A nanobody against a Porticoccus Ig-like domain, swap by swap

The starting design was a 119-residue nanobody, modelled against a bacterial Ig-like domain-containing protein from Porticoccus sp. All the structures and binding outcomes described here were computed, and none was measured.

Target sequence: MTASAGTTTTTIDKRSGTLNNLQVWEKITVFSIISGDTTGAATVLLNGIIQKIIVKITDFTTGDGSVDVSLTDNGDNTIFSVTNLADPATHVFSVSESIASEVNIILGFTDPTAAETVTVTLRGI

Starting nanobody sequence: QVQLQESGGGLVQSGGSLRLSCAASRNDVKFPSMGWYRQAPGNQRELVASITRSGSTYYVDSVKGRFTISRDIAENTVYLQMNSLNPEDTAVYYCKGSSVRRGILEDYWGKGTQVTVSS

Backbone model:
């Protein structure tokens, strides 16, 4: 994973495919954001169909924070984009995006005045 | 390569106004956020105001109500309108943008523009 201006911790891949179950995977990217940061980025390797994008944003201690989230593919095509996500909250989006390469997760945000976490979970088959 | 260039700094009397501009040398470089930072002598560079591509803004408490950040996405330019200036606003003001290429975050800083507020 390529780290952003803030510290990023990635928890990798769970894939479940057994009798009577669809094969499902999940990739979790955690952005640890510090004061003074305005942009975050990470790259996730994917081979499948993204069906859910889950964005969890922790509470800003002092500011009017908002988070813009976009995903691009290796060709710099925007495959997902949302703006002005509120905090604290968990946001769930249903999509259907076939990916056989790297996906770039790009965050644009105002300055959280304290440490904050944005967690982007990609789930699919 | 993209370069950021500030303009609009100068000397102004207390209570006056200045408008800073920061233009990117290329319109094809996207910045999810852009910001204005300032550095007074002997201090660390601090964030003054920032703005996302969607228009969400942040201001440090000492400038709220006096400064307004805006950007022109088409011209890849960010502005800082500074009103009711006081001597404590004296600093070199820097424009910053960060871009992402192939998952790599690169920071771009302008060379800075001096703002001096006389009493």

Residues are numbered sequentially along each chain, without an antibody numbering scheme. The nanobody's CDR1 and CDR3 lay across target strands bearing Thr39, Ala41 and Ile106. Its CDR2 made hydrogen bonds to the target's Ser66, Asp68 and Asn84 and rested against Phe109, while framework residues Tyr37 and Leu47 added contacts. Each mutant was made from the best design so far, called the reference, and its swaps were carried forward only if it improved on that design. Swaps always refer to nanobody residues.

The first mutant, Thr57→His in CDR2, was predicted to bind about as well as the reference. Threonine only grazed the target's Thr110, and histidine did the same, so the larger ring apparently found little to do. Thr57 stayed.

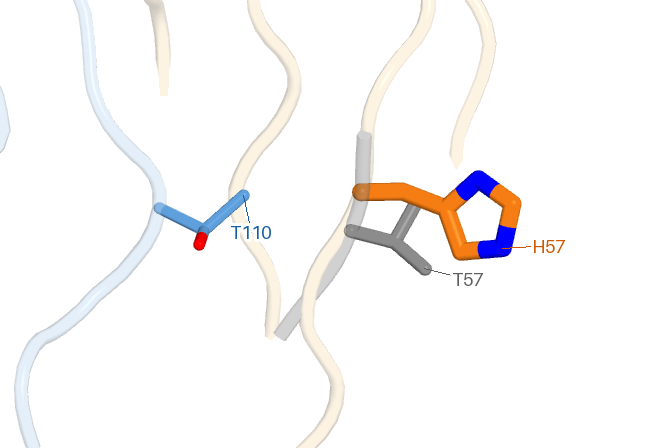
Thr57→His beside target Thr110, with the old side chain in gray, the new one in orange and target residues in blue. Throughout, dashed lines are the polar contacts of just the one model drawn; only those that persist from model to model count as bonds in the text.

For Ser98→Thr in CDR3, the modelled interface bound worse. Serine had rested against the target's Thr39, whereas the mutant could not be placed reliably. Threonine keeps the hydroxyl but adds a methyl branch next to the backbone, which may have been awkward here.

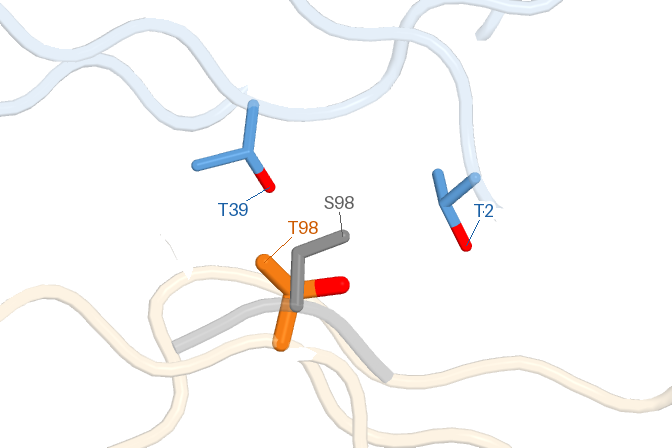
Ser98→Thr with target Thr2 and Thr39.

With Ser33→His in CDR1, the binder appeared to fall short of the reference in the prediction. Serine had sat against the target's Thr38 and hydrogen-bonded to its backbone. No dependable arrangement emerged for histidine, whose ring may have been too bulky for such a close approach.

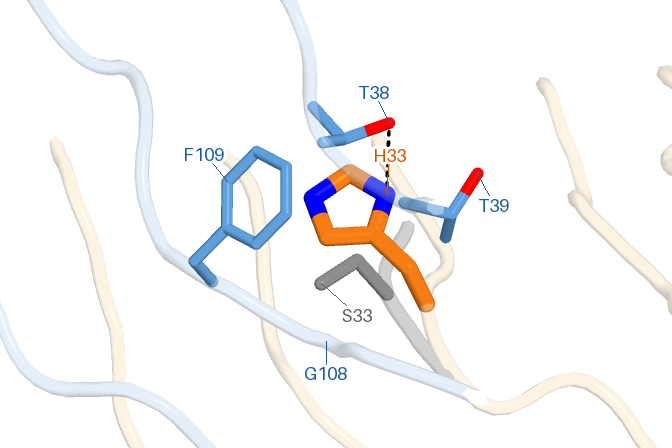
Ser33→His with target Thr38, Thr39, Gly108 and Phe109.

I read Ser56→Leu in CDR2 as a predicted loss for binding. The serine had hydrogen-bonded to the target's Ser66 and Asn84, which a leucine side chain cannot do. The mutant's placement was uncertain, but a greasy group plausibly suited this polar patch poorly.

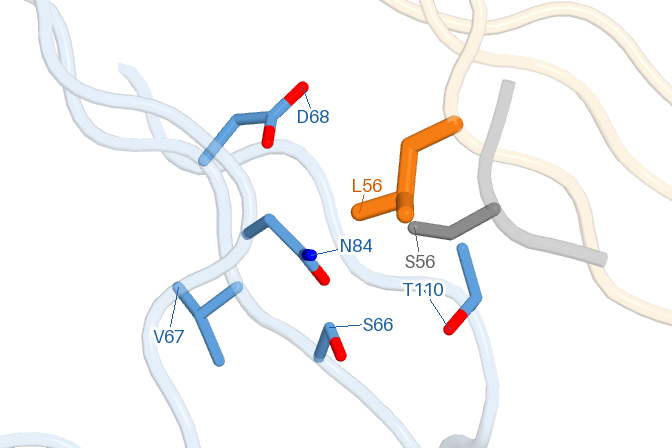
Ser56→Leu with target Ser66, Asp68 and Asn84.

Pro32→Trp in CDR1 was expected to weaken binding. Proline had nestled against the target's Thr39 and Ile106, and with tryptophan the complex had no well-defined geometry. Either crowding by the large indole or the loss of proline's backbone restraint could have been responsible.

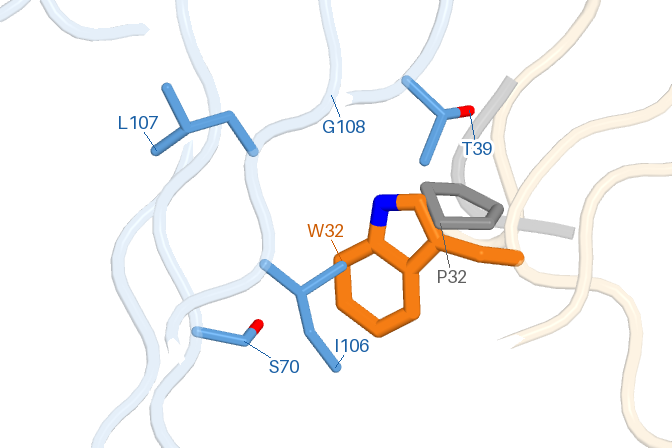
Pro32→Trp with target Thr39, Ile106 and Gly108.

Once Pro32→Thr was in the sequence, computed affinity was lower. Here too, proline's contacts with the target's Thr39 and Ile106 gave way to an uncertain complex. Since threonine is small, bulk alone could not explain both results. Proline's compact, nonpolar ring and its hold on the loop's shape probably mattered, and it stayed.

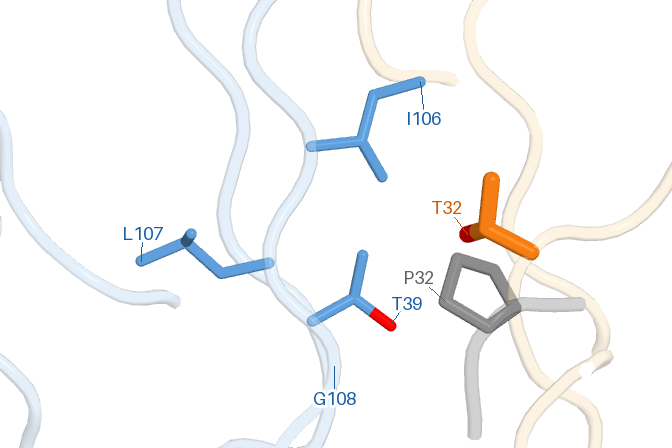
Pro32→Thr with target Thr39, Ile106 and Gly108.

According to the prediction, Ser54→Asp in CDR2 bound worse than the reference. Serine had hydrogen-bonded to the target's Asp68 and leaned on Thr83. The mutant had no trustworthy placement, though repulsion between the new carboxylate and Asp68 was a reasonable suspicion.

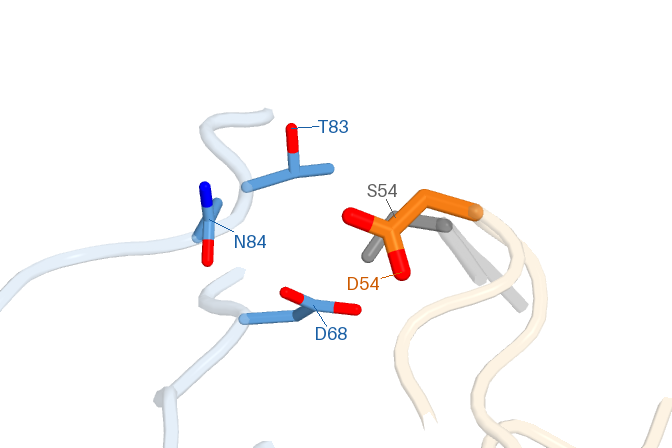
Ser54→Asp with target Asp68, Thr83 and Asn84.

For Ser54→Gly, the computed interface bound better. Serine's contacts were replaced by hydrogen bonds from the glycine backbone to the target's Asp68 and Asn84. Removing the side chain probably let the turn approach more closely or bend more comfortably. The gain came even though the nanobody's Tyr37 lost its bond to the backbone of target Gly36. This mutant became the reference.

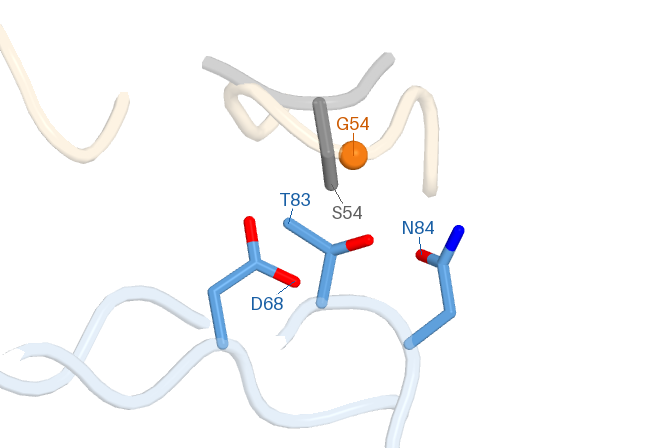
Ser54→Gly with target Asp68, Thr83 and Asn84.

With Arg102→His in CDR3, the modelled binder roughly matched the reference. Both residues used their backbone to hydrogen-bond to the target's Asp76, and histidine added a bond to the backbone of Asn74. That extra bond brought no clear benefit, so arginine remained.

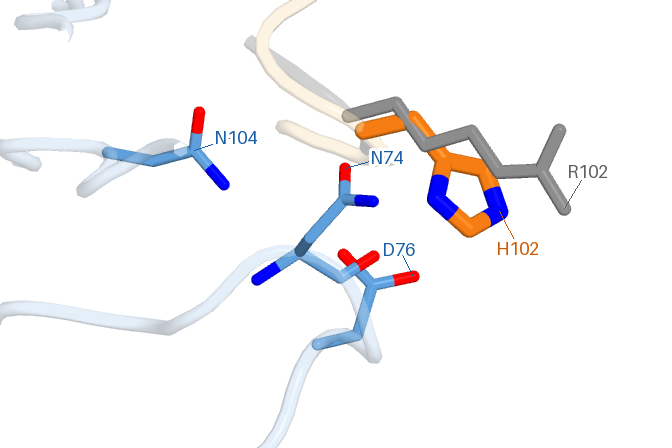
Arg102→His with target Asn74, Asp76 and Asn104.

I took Gly54→His and Tyr58→Lys, made together in CDR2, as a large predicted loss. Glycine had bonded to the target's Asp68 and Asn84, and tyrosine had lain against Thr110 and Asp111. The double mutant could not be positioned with any certainty. Histidine may have crowded the turn, and lysine gave up a flat packing surface, but their effects could not be separated.

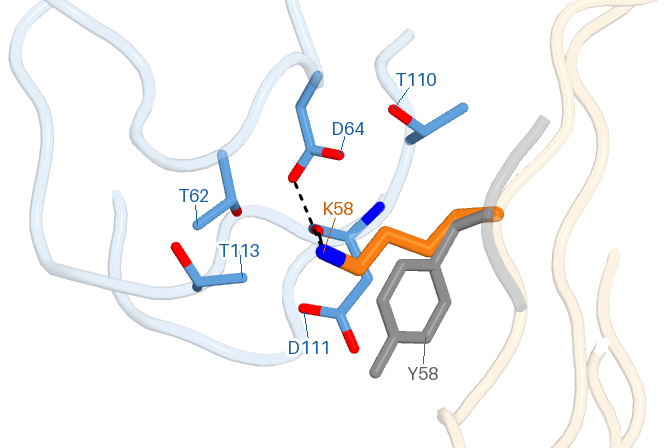
Tyr58→Lys with target Asp64, Thr110 and Asp111.

Val100→His in CDR3 was expected to weaken binding. Valine had touched both Ala41 and Ile106 on the target, while histidine reached only Ile106. A compact aliphatic side chain seemed to fit this nonpolar patch better than a polar ring, and valine was retained.

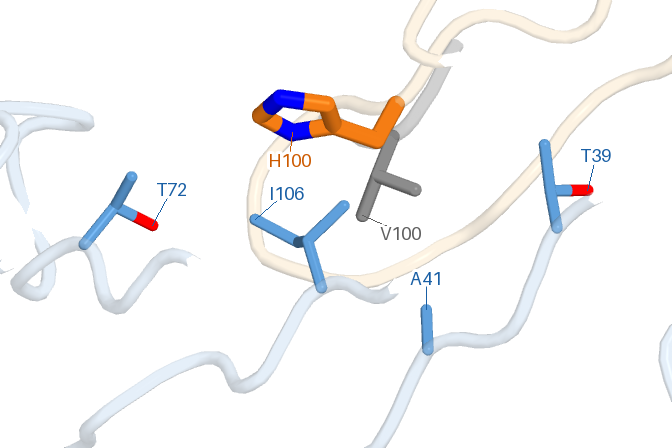
Val100→His with target Ala41 and Ile106.

Once Ser98→Gln and Gly103→Ala were both in CDR3, predicted affinity was essentially unchanged. Glutamine kept the contact with the target's Thr39 and added a hydrogen bond to it. Alanine traded glycine's backbone bond to target Asn104 for contact with Ala41, Ala42 and Thr43. Both swaps may have been neutral, or they may have offset each other, and neither was kept. The room found for glutamine suggested that threonine's earlier trouble at position 98 was shape more than size.

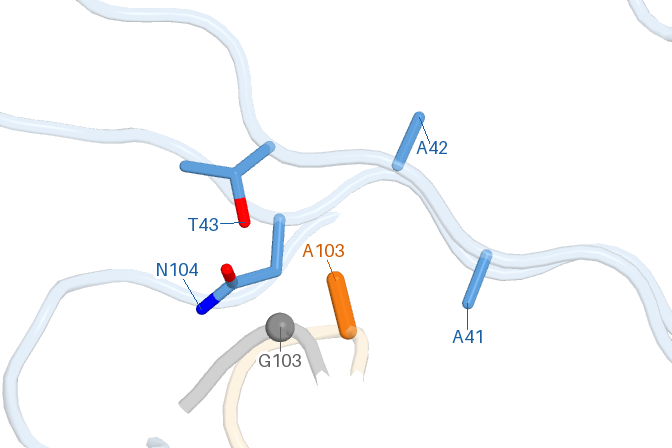
Gly103→Ala with target Ala41, Ala42, Thr43 and Asn104.

According to the prediction, Leu105→Ile in CDR3 bound better than the reference. Leucine by then touched only the target's Thr39, but isoleucine spread over Ala3, Thr39, Gly40 and Ala41. The two are isomers, so moving the branch toward the backbone probably improved the fit to these small residues. Although the nanobody's Ser98 lost its contact with Thr39, this mutant became the reference.

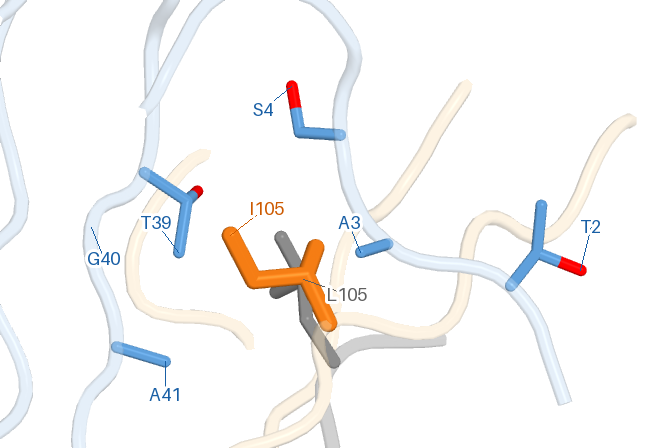
Leu105→Ile with target Ala3, Thr39, Gly40 and Ala41.

For Tyr58→Phe in CDR2, the modelled interface bound much as before. Either ring lay against the target's Thr110 and Asp111, suggesting that the aromatic surface did the work and the hydroxyl added little. Tyrosine stayed.

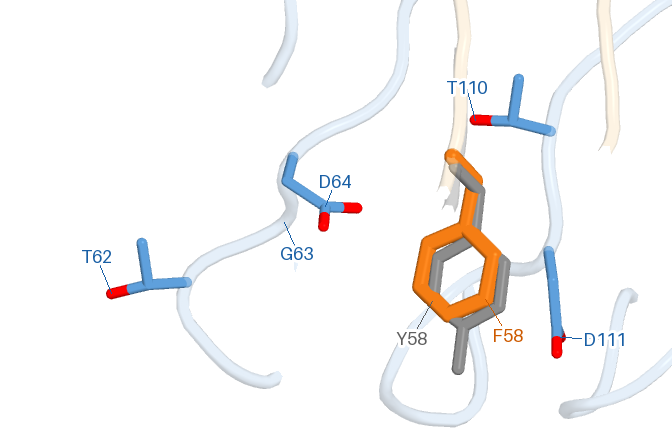
Tyr58→Phe with target Thr110 and Asp111.

With Ser33→Asn in CDR1 and Thr57→His in CDR2, the binder was predicted to outbind the reference. Asparagine gave up serine's hydrogen bonds to the target's Thr38 and Thr39, stayed against Thr38 and bonded to the backbone of Phe109. Position 57 went from brushing target Asp64 and Thr110 to making a backbone hydrogen bond with Asp64. Thr57→His alone had made little difference, which hinted at a role for asparagine, but that test used an earlier reference and asparagine was never tried alone. The pair entered the new reference together.

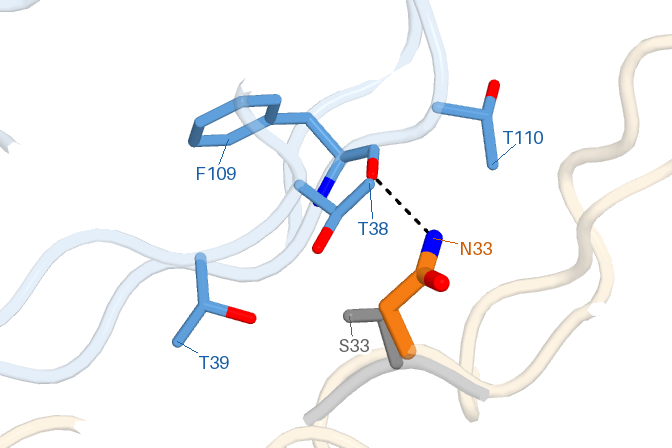
Ser33→Asn with target Thr38, Thr39 and Phe109.

I saw Thr52→Val in CDR2 as a predicted loss for binding. In this reference, threonine hydrogen-bonded to the target's Asp68 while resting on Phe109. Valine has nearly the same shape and touched Asp68, Gly108 and Phe109, but it lacks the hydroxyl. Putting a methyl beside the carboxylate in place of a hydrogen-bond donor was the likely cost, and threonine remained.

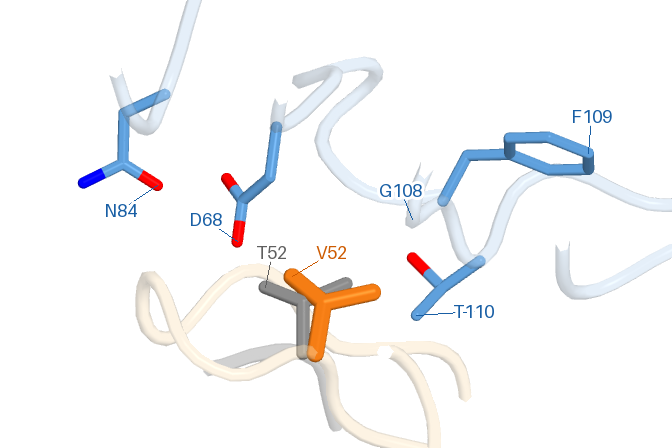
Thr52→Val with target Asp68, Gly108 and Phe109.

Arg102→His, tried again on this reference, was expected to leave binding about the same. Arginine now only skimmed the target's Thr43, Asn74 and Asn104, while histidine hydrogen-bonded to the target's Glu102. Again a new bond made little difference, perhaps because water competes well at the edge of an interface. The swap was not kept.

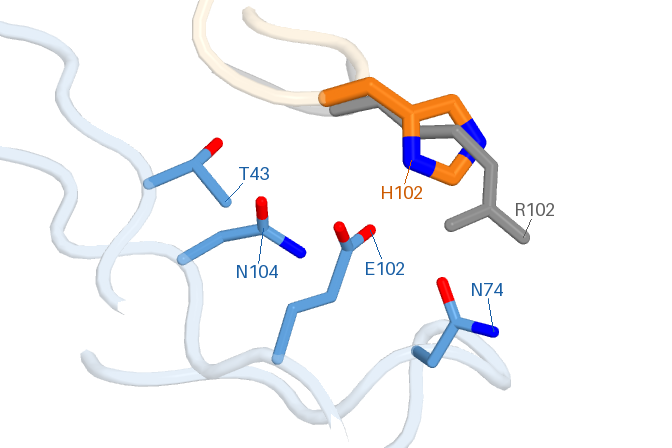
Arg102→His with target Thr43, Asn74, Glu102 and Asn104.

Once Ser56→His in CDR2 and Gly103→Trp in CDR3 were in the sequence, computed affinity was far lower. Histidine lost the hydrogen bond that serine by then made to the target's Asp64, but it touched that residue and bonded to Ser66 and Asn84. Tryptophan only grazed target Ala41 and Thr43, much as glycine had. These contacts did not explain so large a drop, and neither swap could be blamed individually. Both were dropped.

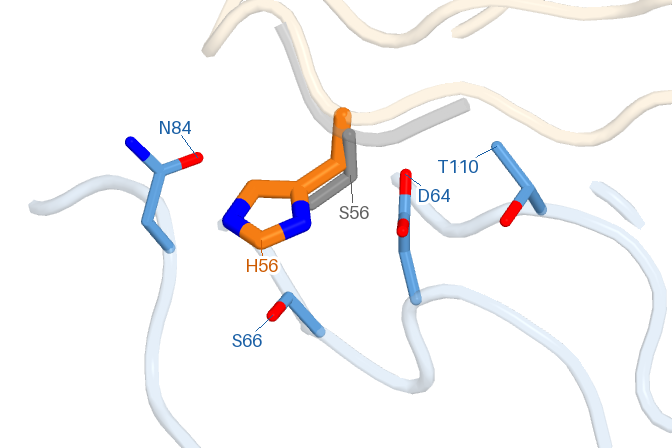
Ser56→His with target Asp64, Ser66 and Asn84.

The best design overall carried Ser33→Asn, Ser54→Gly, Thr57→His and Leu105→Ile. It was predicted to bind far better than the start, with a confidently modelled interface.

Final nanobody sequence: QVQLQESGGGLVQSGGSLRLSCAASRNDVKFPNMGWYRQAPGNQRELVASITRGGSHYYVDSVKGRFTISRDIAENTVYLQMNSLNPEDTAVYYCKGSSVRRGIIEDYWGKGTQVTVSS

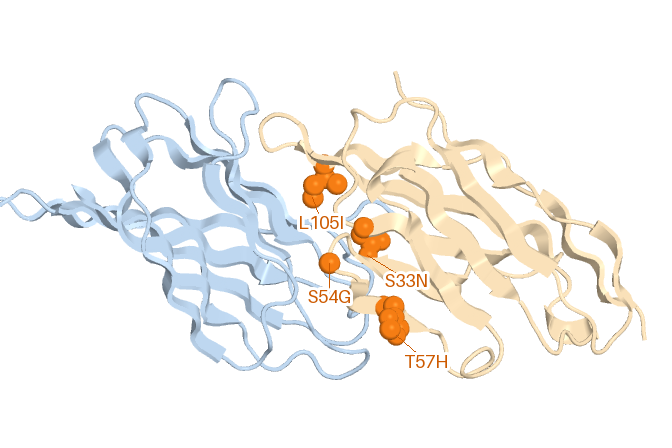
The whole final complex, with the target in pale blue, the nanobody in pale orange and the side chains that differ from the start as orange spheres.

On the target strands bearing Thr39, Gly40, Ala41 and Ile106, the predictions favored compact, nonpolar side chains from the nanobody: Pro32, Val100 and Ile105. Beside them, the nanobody's Asn33 reached the target's Thr38 and the Phe109 backbone, though it was favored only in company with His57.

Around the target's Asp64, Asp68 and Asn84, the predictions favored small hydrogen-bonding groups and a close backbone approach. That meant hydroxyls at nanobody positions 52 and 56, glycine at 54, and backbone bonds from Arg53, Gly54 and His57. An aromatic ring at 58, either tyrosine or phenylalanine, suited target Thr110, while position 102 accepted arginine or histidine equally.

The predictions argued against replacing the nanobody's Pro32, putting an acid at 54, exchanging the hydroxyls at 52 or 56 for greasy groups, and using histidine at 33 or 100 or threonine at 98. The largest predicted losses came from double swaps that each put a bulky ring in place of a glycine, at 54 or 103, a warning sign even though neither was tested alone.